Engineer: The target is a cullin neddylation domain-containing protein from Protostomia, possibly just one domain of it: MGDCVQLRILRTQEAIVKILKMRKRLSNAQLQTELVEMLKNMFLPSKKLIKEQIEWLIEHKYMRRDEDSINVFVYMA

The starting design is this nanobody: EVQLVESGGGLVQPGGSLRLSCAASGRTLNNFVLGWFRQAPGQEREFVALIEWDDGDTDYSDSAKGRFTISRDNAKNTVYLQMNSLKPEDTGVYFCAADEEDSTDAGYWGQGTQVTVSS

Co-folded model of the target and the binder:
């Protein structure tokens, strides 16, 4: 069980960054939809896993929340 | 259309607490995300906390974690922000905001309520 956790973290993080680079700006719902589609043949990411990776990416300046929309993320180059 | 009315702001000493309320009206809040931004004079608005209306899931800024708690009362269409251990840096106008989960447009905003943390 623990053996797969790190792989799921890495894959989820990489997928989120790839989606953000492509879209530049999108809602949380749009991000989750694209993420599930991108990962569908590997695993279904949990809401908790997605939330934790978004928090990590915000902390490390890969993305930010939009200042005008509470539910929108913006890519940071 | 959604109308948001904030209340509960005021003057408080450092280390004190305040509870902000945001009453929503106009339509059902299914598929909405609600939360709080704050803005000090001369600063950009800063995300504070949000709650997903349907399932009650929450998220916080780094500055809010451990001190602030967002909650909702479904029967009253109201979102609350409990602010504990307040610091002078928390001073600003607190705005309630609401967006539909799928929207990237600017959502609905309240008029703001002033919070002042000062000795």
């Amino acid at each position: 069980m623990g053996d797969c956790v790190q792989l799921r973290i890495l894959r989820t993080q990489e997928a989120i960054v790839k989606i953000l680079k492509m879209r530049k700006r999108l809602s949380n719902a749009q991000l989750q939809t694209e993420l599930v589609e991108m990962l569908k043949n590997m695993f279904l990411p949990s809401k908790k896993l997605i939330k934790e990776q978004i928090e990590w990416l915000i902390e490390h300046k890969y993305m930010r929340r939009d200042e005008d929309s509470i539910n929108v993320f913006v890519y940071m180059a | 259309e959604v109308q948001l009315v904030e209340s509960g702001g005021g003057l408080v000493q450092p280390g004190g607490s305040l509870r902000l309320s945001c009453a929503a009206s106009g339509r059902t809040l299914n598929n909405f995300v609600l939360g709080w931004f704050r803005q000090a004079p001369g600063q950009e608005r800063e995300f504070v906390a949000l709650i997903e209306w349907d399932d009650g899931d929450t998220d916080y800024s780094d500055s809010a974690k451990g001190r602030f708690t967002i909650s909702r009362d479904n029967a009253k269409n109201t979102v609350y922000l409990q602010m504990n251990s307040l610091k002078p840096e928390d001073t600003g106008v607190y705005f309630c905001a609401a967006d539909e989960e799928d929207s990237t447009d600017a959502g609905y905003w309240g008029q703001g309520t002033q919070v002042t943390v000062s000795s």

How does it sit?

Analyst: Every structure and outcome here is computed, and none is measured. Numbering runs sequentially along each chain. The binder's Val33, Phe37, Phe47, Leu50 and Ala97 gather around Ile70 in a target loop, while its Arg45 and Trp109 meet Asp68 in the same loop. Acidic CDR2 residues form salt bridges with the target's Lys47, Lys51 and Arg65. CDR3 hydrogen-bonds, mostly through its backbone, to that loop and to the target's Arg25, Ser27 and Gln30.

Engineer: What does D55G/D105N do, across CDR2 and CDR3?

Analyst: It is predicted to impair binding. The binder's Asp55 pairs with target Lys47, and its Asp105 backbone bonds to target Ser69. The variant has no reliable pose. Glycine cannot keep the salt bridge, though either replacement could be responsible.

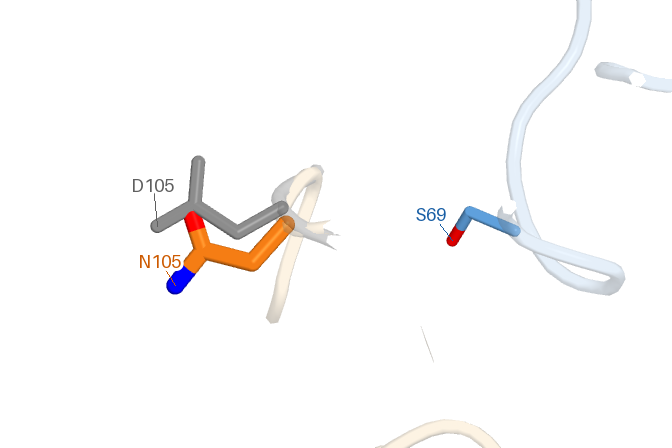
D105N beside target Ser69, with the old side chain in gray, the new one in orange and target residues in blue. The close-ups each come from a single predicted structure, whose polar contacts are dashed; the description keeps to bonds found in a majority of the models.

Engineer: And L50I/D59N, both in CDR2?

Analyst: That pair underperforms in silico, and its placement is uncertain. Binder Leu50 rests against target Ile70, and isoleucine branches differently. Binder Asp59 lies near the target's like-charged Glu55 but pairs with its Arg65, so neutralizing it may sacrifice more attraction than it relieves repulsion.

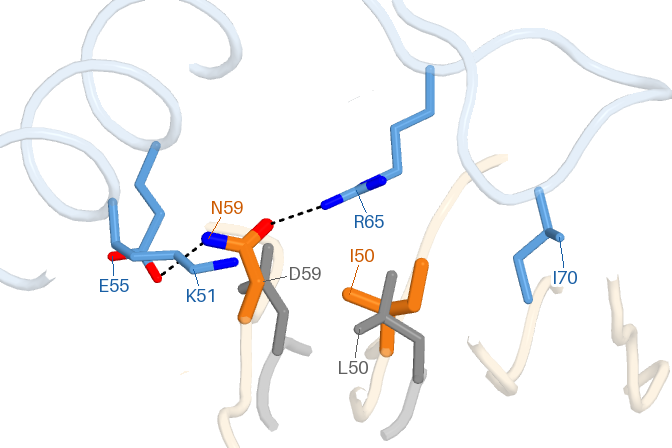
L50I/D59N with target Lys51, Glu55, Arg65 and Ile70.

Engineer: What about D105Y/A106V in CDR3?

Analyst: Predicted binding is reduced. The original residues give a backbone bond to target Ser69 and a light touch on Asp68 and Ser69. Larger side chains might crowd that loop, but no dependable pose shows it.

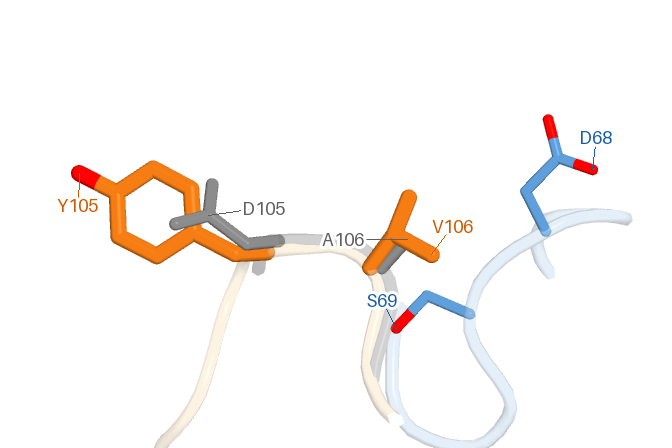
D105Y/A106V beside target Asp68 and Ser69.

Engineer: How does T58G/T104S fare?

Analyst: It is less likely to bind, by the model, which finds no convincing arrangement. The binder's Thr58 backbone bonds to target Lys51, and its Thr104 bonds to Arg25 while nestling against Leu26, Ser27 and Val72. Glycine may loosen CDR2, and serine lacks a methyl group for packing.

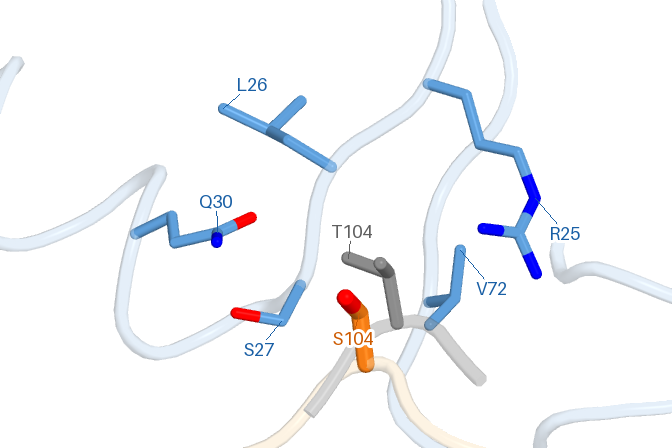
T104S with target Arg25, Leu26, Ser27 and Val72.

Engineer: What happens with D99P in CDR3?

Analyst: It is predicted to impair binding. Binder Asp99 lies against target Ser69 and Ile70 and hydrogen-bonds to the Ile70 backbone. Proline has no polar side chain and restricts the loop, which may explain why the pose becomes uncertain.

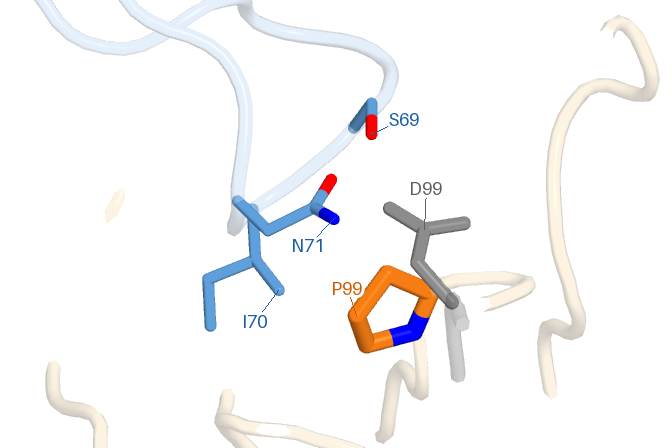
D99P beside target Ser69, Ile70 and Asn71.

Engineer: And D102I, further along CDR3?

Analyst: It underperforms in silico, leaving no trustworthy pose. Binder Asp102 bonds to target Gln30 through its backbone, which isoleucine could also do. The contacts therefore don't explain the loss, and the starting design remains the running best.

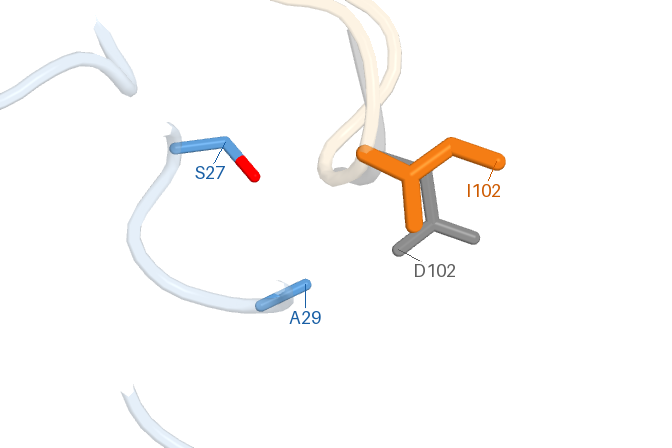
D102I near target Ser27 and Ala29.

Engineer: What does S103H do next door?

Analyst: Predicted binding is essentially unchanged. Binder Ser103 only grazes target Ser27 and Val72. The histidine variant gains a backbone bond to target Asn71, but binder Phe47 loses contact with Ile70. Serine stays.

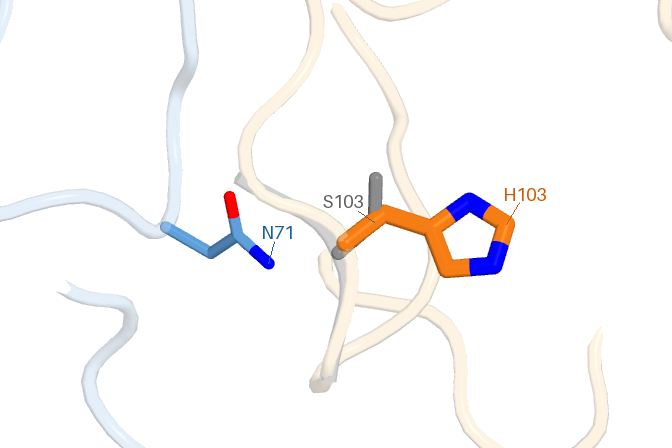
S103H beside target Asn71.

Engineer: How about E101A, also in CDR3?

Analyst: It is predicted to improve binding and becomes the running best. Alanine keeps both of glutamate's backbone bonds, to target Ser27 and Asn71, and binder Phe37 gains contact with target Ser69. The long acidic side chain appears dispensable, and trimming it may let the loop settle.

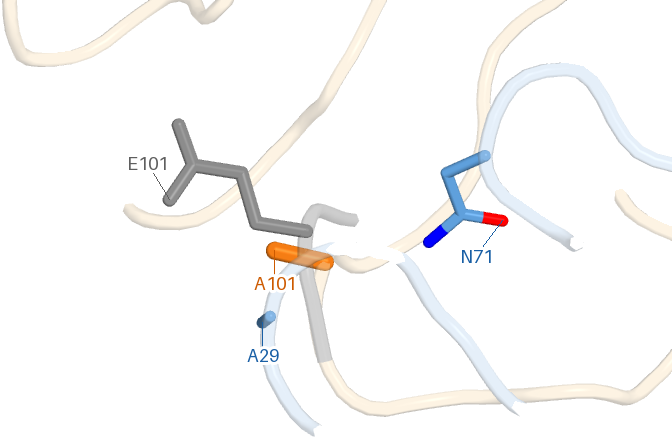
E101A with target Ala29 and Asn71.

Engineer: And A101Y at the same position?

Analyst: It is far less likely to bind, by the model. Alanine's backbone bonds to target Ser27 and Asn71 give way to an unresolved pose. A rigid ring may not fit where a small or flexible side chain does.

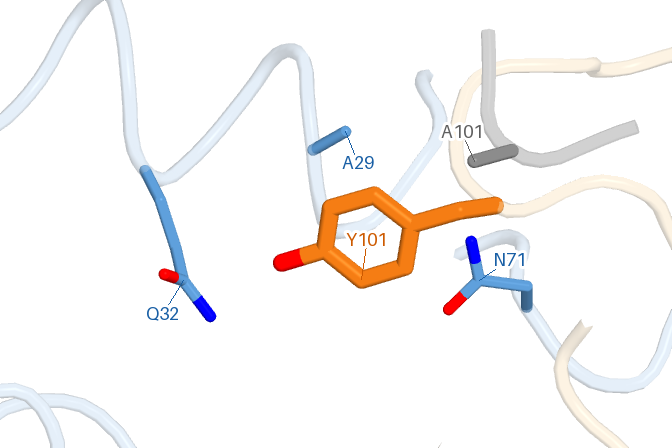
A101Y with target Ala29, Gln32 and Asn71.

Engineer: What about V33L/D57N, in CDR1 and CDR2?

Analyst: Predicted binding is sharply reduced, with no credible placement. In the running best, binder Val33 fits against target Ile70 and Asn71, and binder Asp57 pairs with Lys47. Leucine could crowd the first site, and asparagine removes the charge at the second.

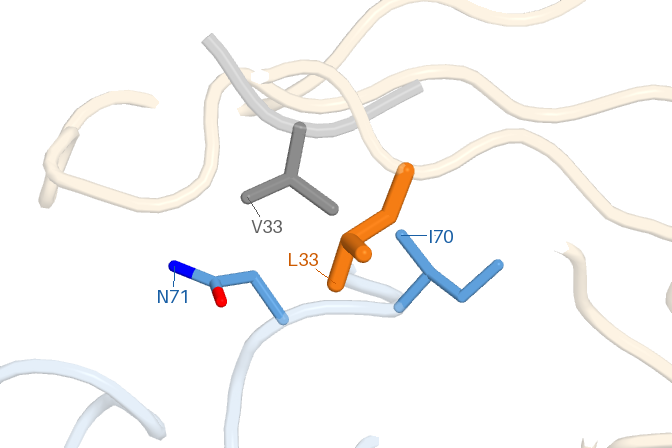
V33L beside target Ile70 and Asn71.

Engineer: How does D57G/G107H compare?

Analyst: It underperforms in silico. Binder Gly57 gives up the salt bridge to target Lys47, while His107 in CDR3 only brushes target Asp68 and Ser69. Binder Asp99 gains contacts with Asn71, but CDR3 loses backbone bonds to Ser27 and Gln30. The losses plausibly outweigh the gains.

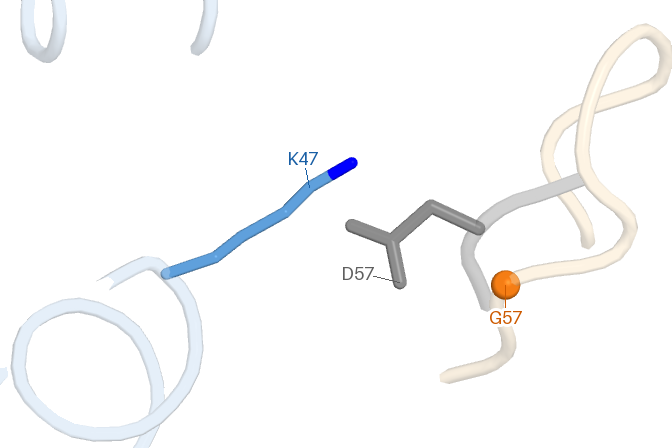
D57G with target Lys47.

Engineer: And D99Y/E100K in CDR3?

Analyst: It is predicted to impair binding severely, and the pose is unreliable. Binder Asp99 bonds to the target's Ile70 backbone, while Glu100 scarcely reaches Asn71. A ring in place of that compact polar group may be disruptive, though the neighboring charge reversal could matter too.

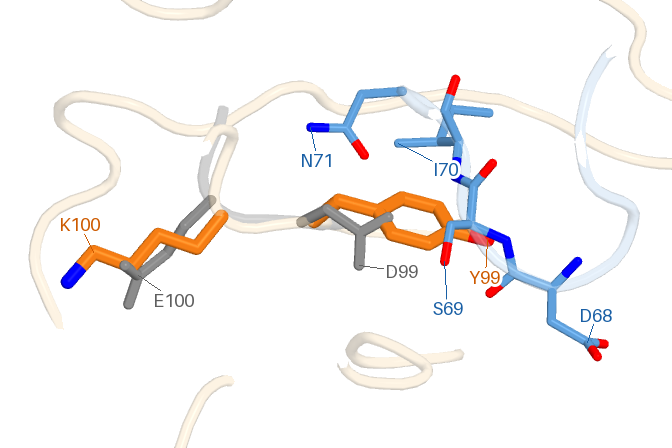
D99Y/E100K laid onto the earlier design's pose, with target Asp68, Ser69, Ile70 and Asn71.

Engineer: What does T104D do?

Analyst: Predicted binding is reduced. Aspartate retains threonine's backbone bond to target Arg25 but loses the packing against Leu26 and Val72. That suggests this patch prefers some nonpolar surface to a charge.

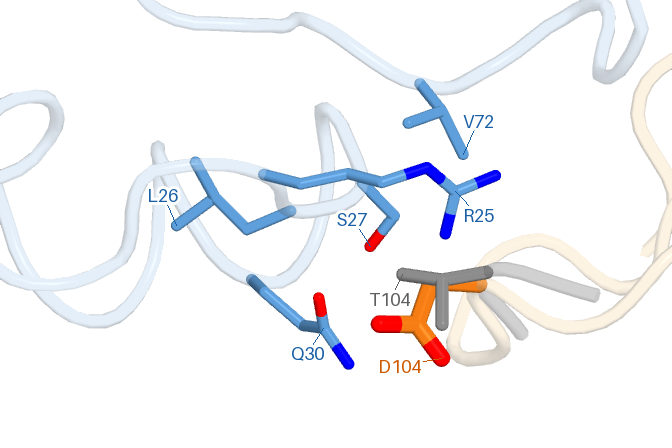
T104D with target Arg25, Leu26 and Val72.

Engineer: What about A106P/G107N, late in CDR3?

Analyst: It outperforms in silico, and both replacements join the running best. Pro106 touches the target as lightly as alanine does. Where glycine only skims target Asp68, Asn107 makes a backbone-to-backbone bond with it, bonds its side chain to the Asp68 and Ile70 backbones, and lies against Ser69 and Ile70. Binder Ser103 also gains a bond to Asn71, although Val33, Phe37 and Phe47 each shed a contact. The amide seems well suited to this loop's backbone, but proline may contribute by stiffening CDR3.

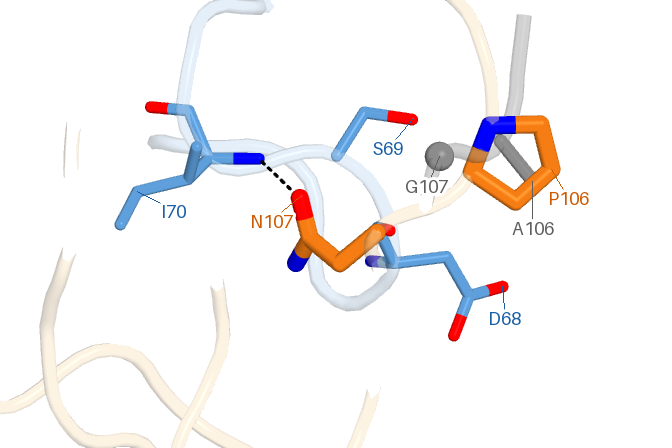
A106P/G107N with target Asp68, Ser69 and Ile70.

Engineer: How does A101L fare on that background?

Analyst: It underperforms badly in silico. Binder Ala101 has a backbone bond to target Asn71, whereas the leucine variant cannot be placed with confidence. As with tyrosine, hydrophobic bulk seems unwelcome here.

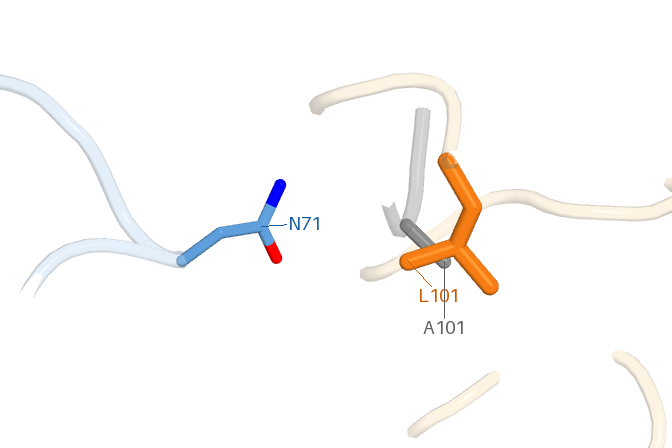
A101L laid onto the earlier design's pose, beside target Asn71.

Engineer: And D57E/S103L?

Analyst: It is much less likely to bind, by the model, and has no settled pose. Binder Asp57 now pairs with both target Lys47 and Lys51, and Ser103 bonds through its backbone to Asn71. Glutamate keeps the charge but reaches further, and leucine adds grease beside a polar residue. Either could be the cause.

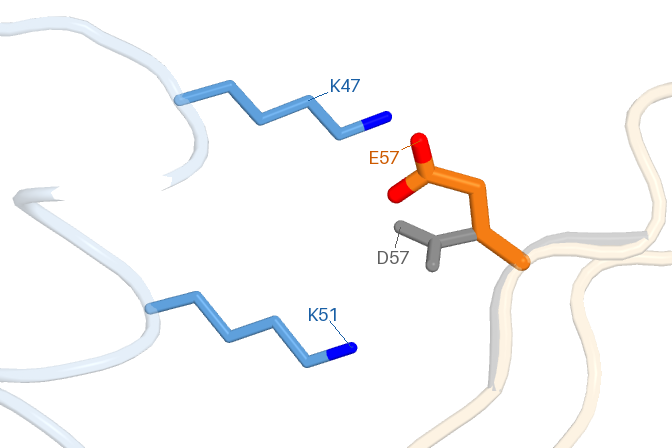
D57E laid onto the earlier design's pose, with target Lys47 and Lys51.

Engineer: What happens with D99N/E100M?

Analyst: Predicted binding is improved, so this becomes the running best. Position 99 stays only lightly in touch with target Ile70, and Met100 loses glutamate's backbone bond to Asn71, as do binder Ala101 and Ser103. Meanwhile binder Leu50 meets target Asn71, Asp59 meets Lys51, and Thr104 regains its bond to Arg25. The contacts don't clearly explain the gain, but shedding two negative charges may help near the target's acidic loop.

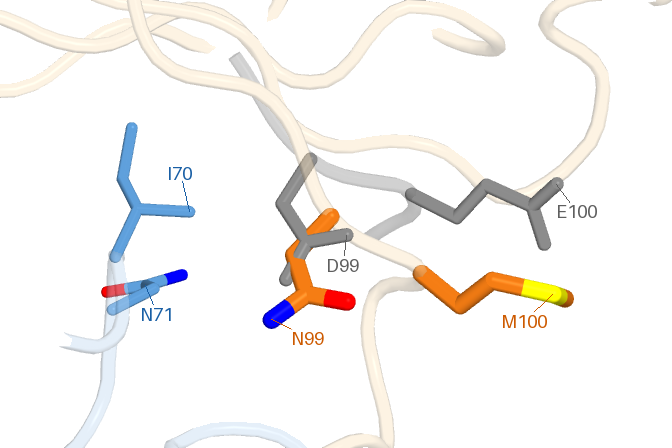
D99N/E100M beside target Ile70 and Asn71.

Engineer: What about V33N in CDR1?

Analyst: It is predicted to impair binding. Asparagine trades valine's packing on target Ile70 for a hydrogen bond to Asn71, and three CDR3 backbone bonds to Asn71 return. However, binder Leu50, Asp59 and Thr104 lose packing against target Asn71, Lys51 and Leu26, respectively. The added polar bonds apparently cannot replace that snug fit.

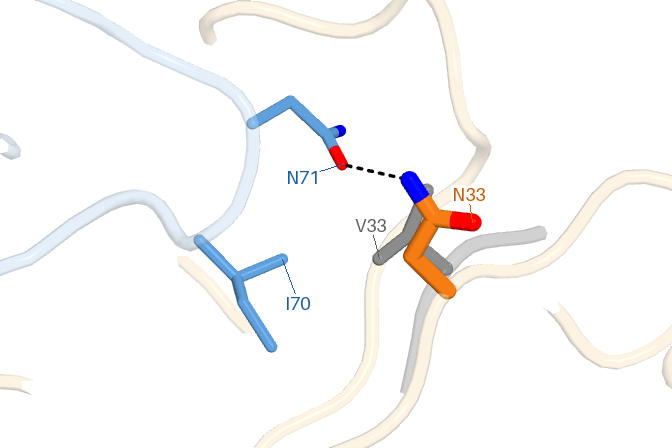
V33N with target Ile70 and Asn71.

Engineer: And D105K/N107G in CDR3?

Analyst: It is less likely to bind, by the model. Lys105 preserves the backbone bond to target Ser69, but Gly107 loses asparagine's bonds to Asp68 and Ile70. Binder Val33, Phe37 and Phe47 recover contacts, while Leu50, Asp59 and Thr104 each lose one. Removing the amide is the likelier cause, though the charge reversal cannot be excluded.

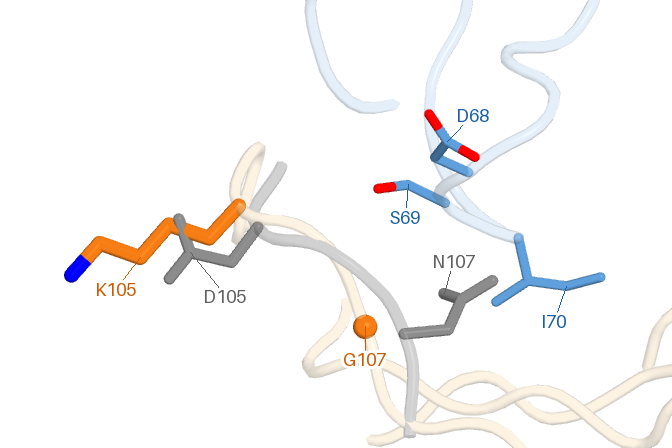
D105K/N107G with target Asp68, Ser69 and Ile70.

Engineer: Which design comes out best overall?

Analyst: The one carrying D99N/E100M/E101A/A106P/G107N, which far outperforms the start in silico and has a confidently predicted interface: EVQLVESGGGLVQPGGSLRLSCAASGRTLNNFVLGWFRQAPGQEREFVALIEWDDGDTDYSDSAKGRFTISRDNAKNTVYLQMNSLKPEDTGVYFCAANMADSTDPNYWGQGTQVTVSS

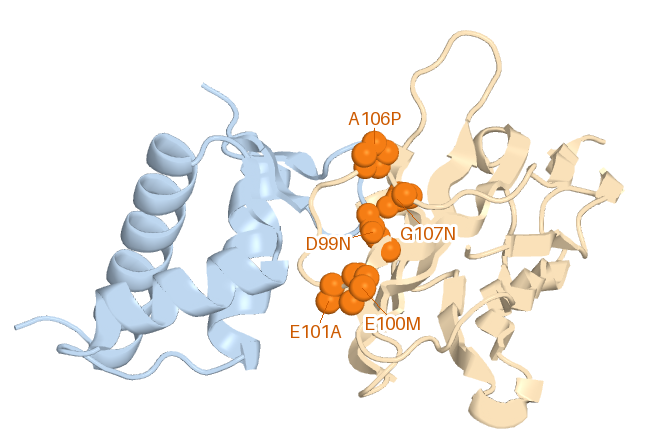
The whole final complex, with the target in pale blue, the binder in pale orange and the side chains that differ from the start as orange spheres.

Engineer: So what does this target want from a binder?

Analyst: The predictions favor a nonpolar cradle for target Ile70, built from binder Val33, Phe37 and Leu50, with Arg45 and Trp109 meeting target Asp68. They favor an amide at binder position 107 to bond with that loop's backbone, seen here alongside Pro106, and threonine at 104 against target Leu26 and Val72. In CDR2 they favor keeping Asp55, Asp57 and Asp59 opposite target Lys47, Lys51 and Arg65, although those positions only ever change in paired replacements.

CDR3 fares best with alanine at 101, a compact polar residue at 99 and less negative charge across 99 to 101. The predictions argue against hydrophobic bulk at 101 or 102, proline at 99, aspartate at 104, and trading the packing at 33 for extra hydrogen bonds to target Asn71.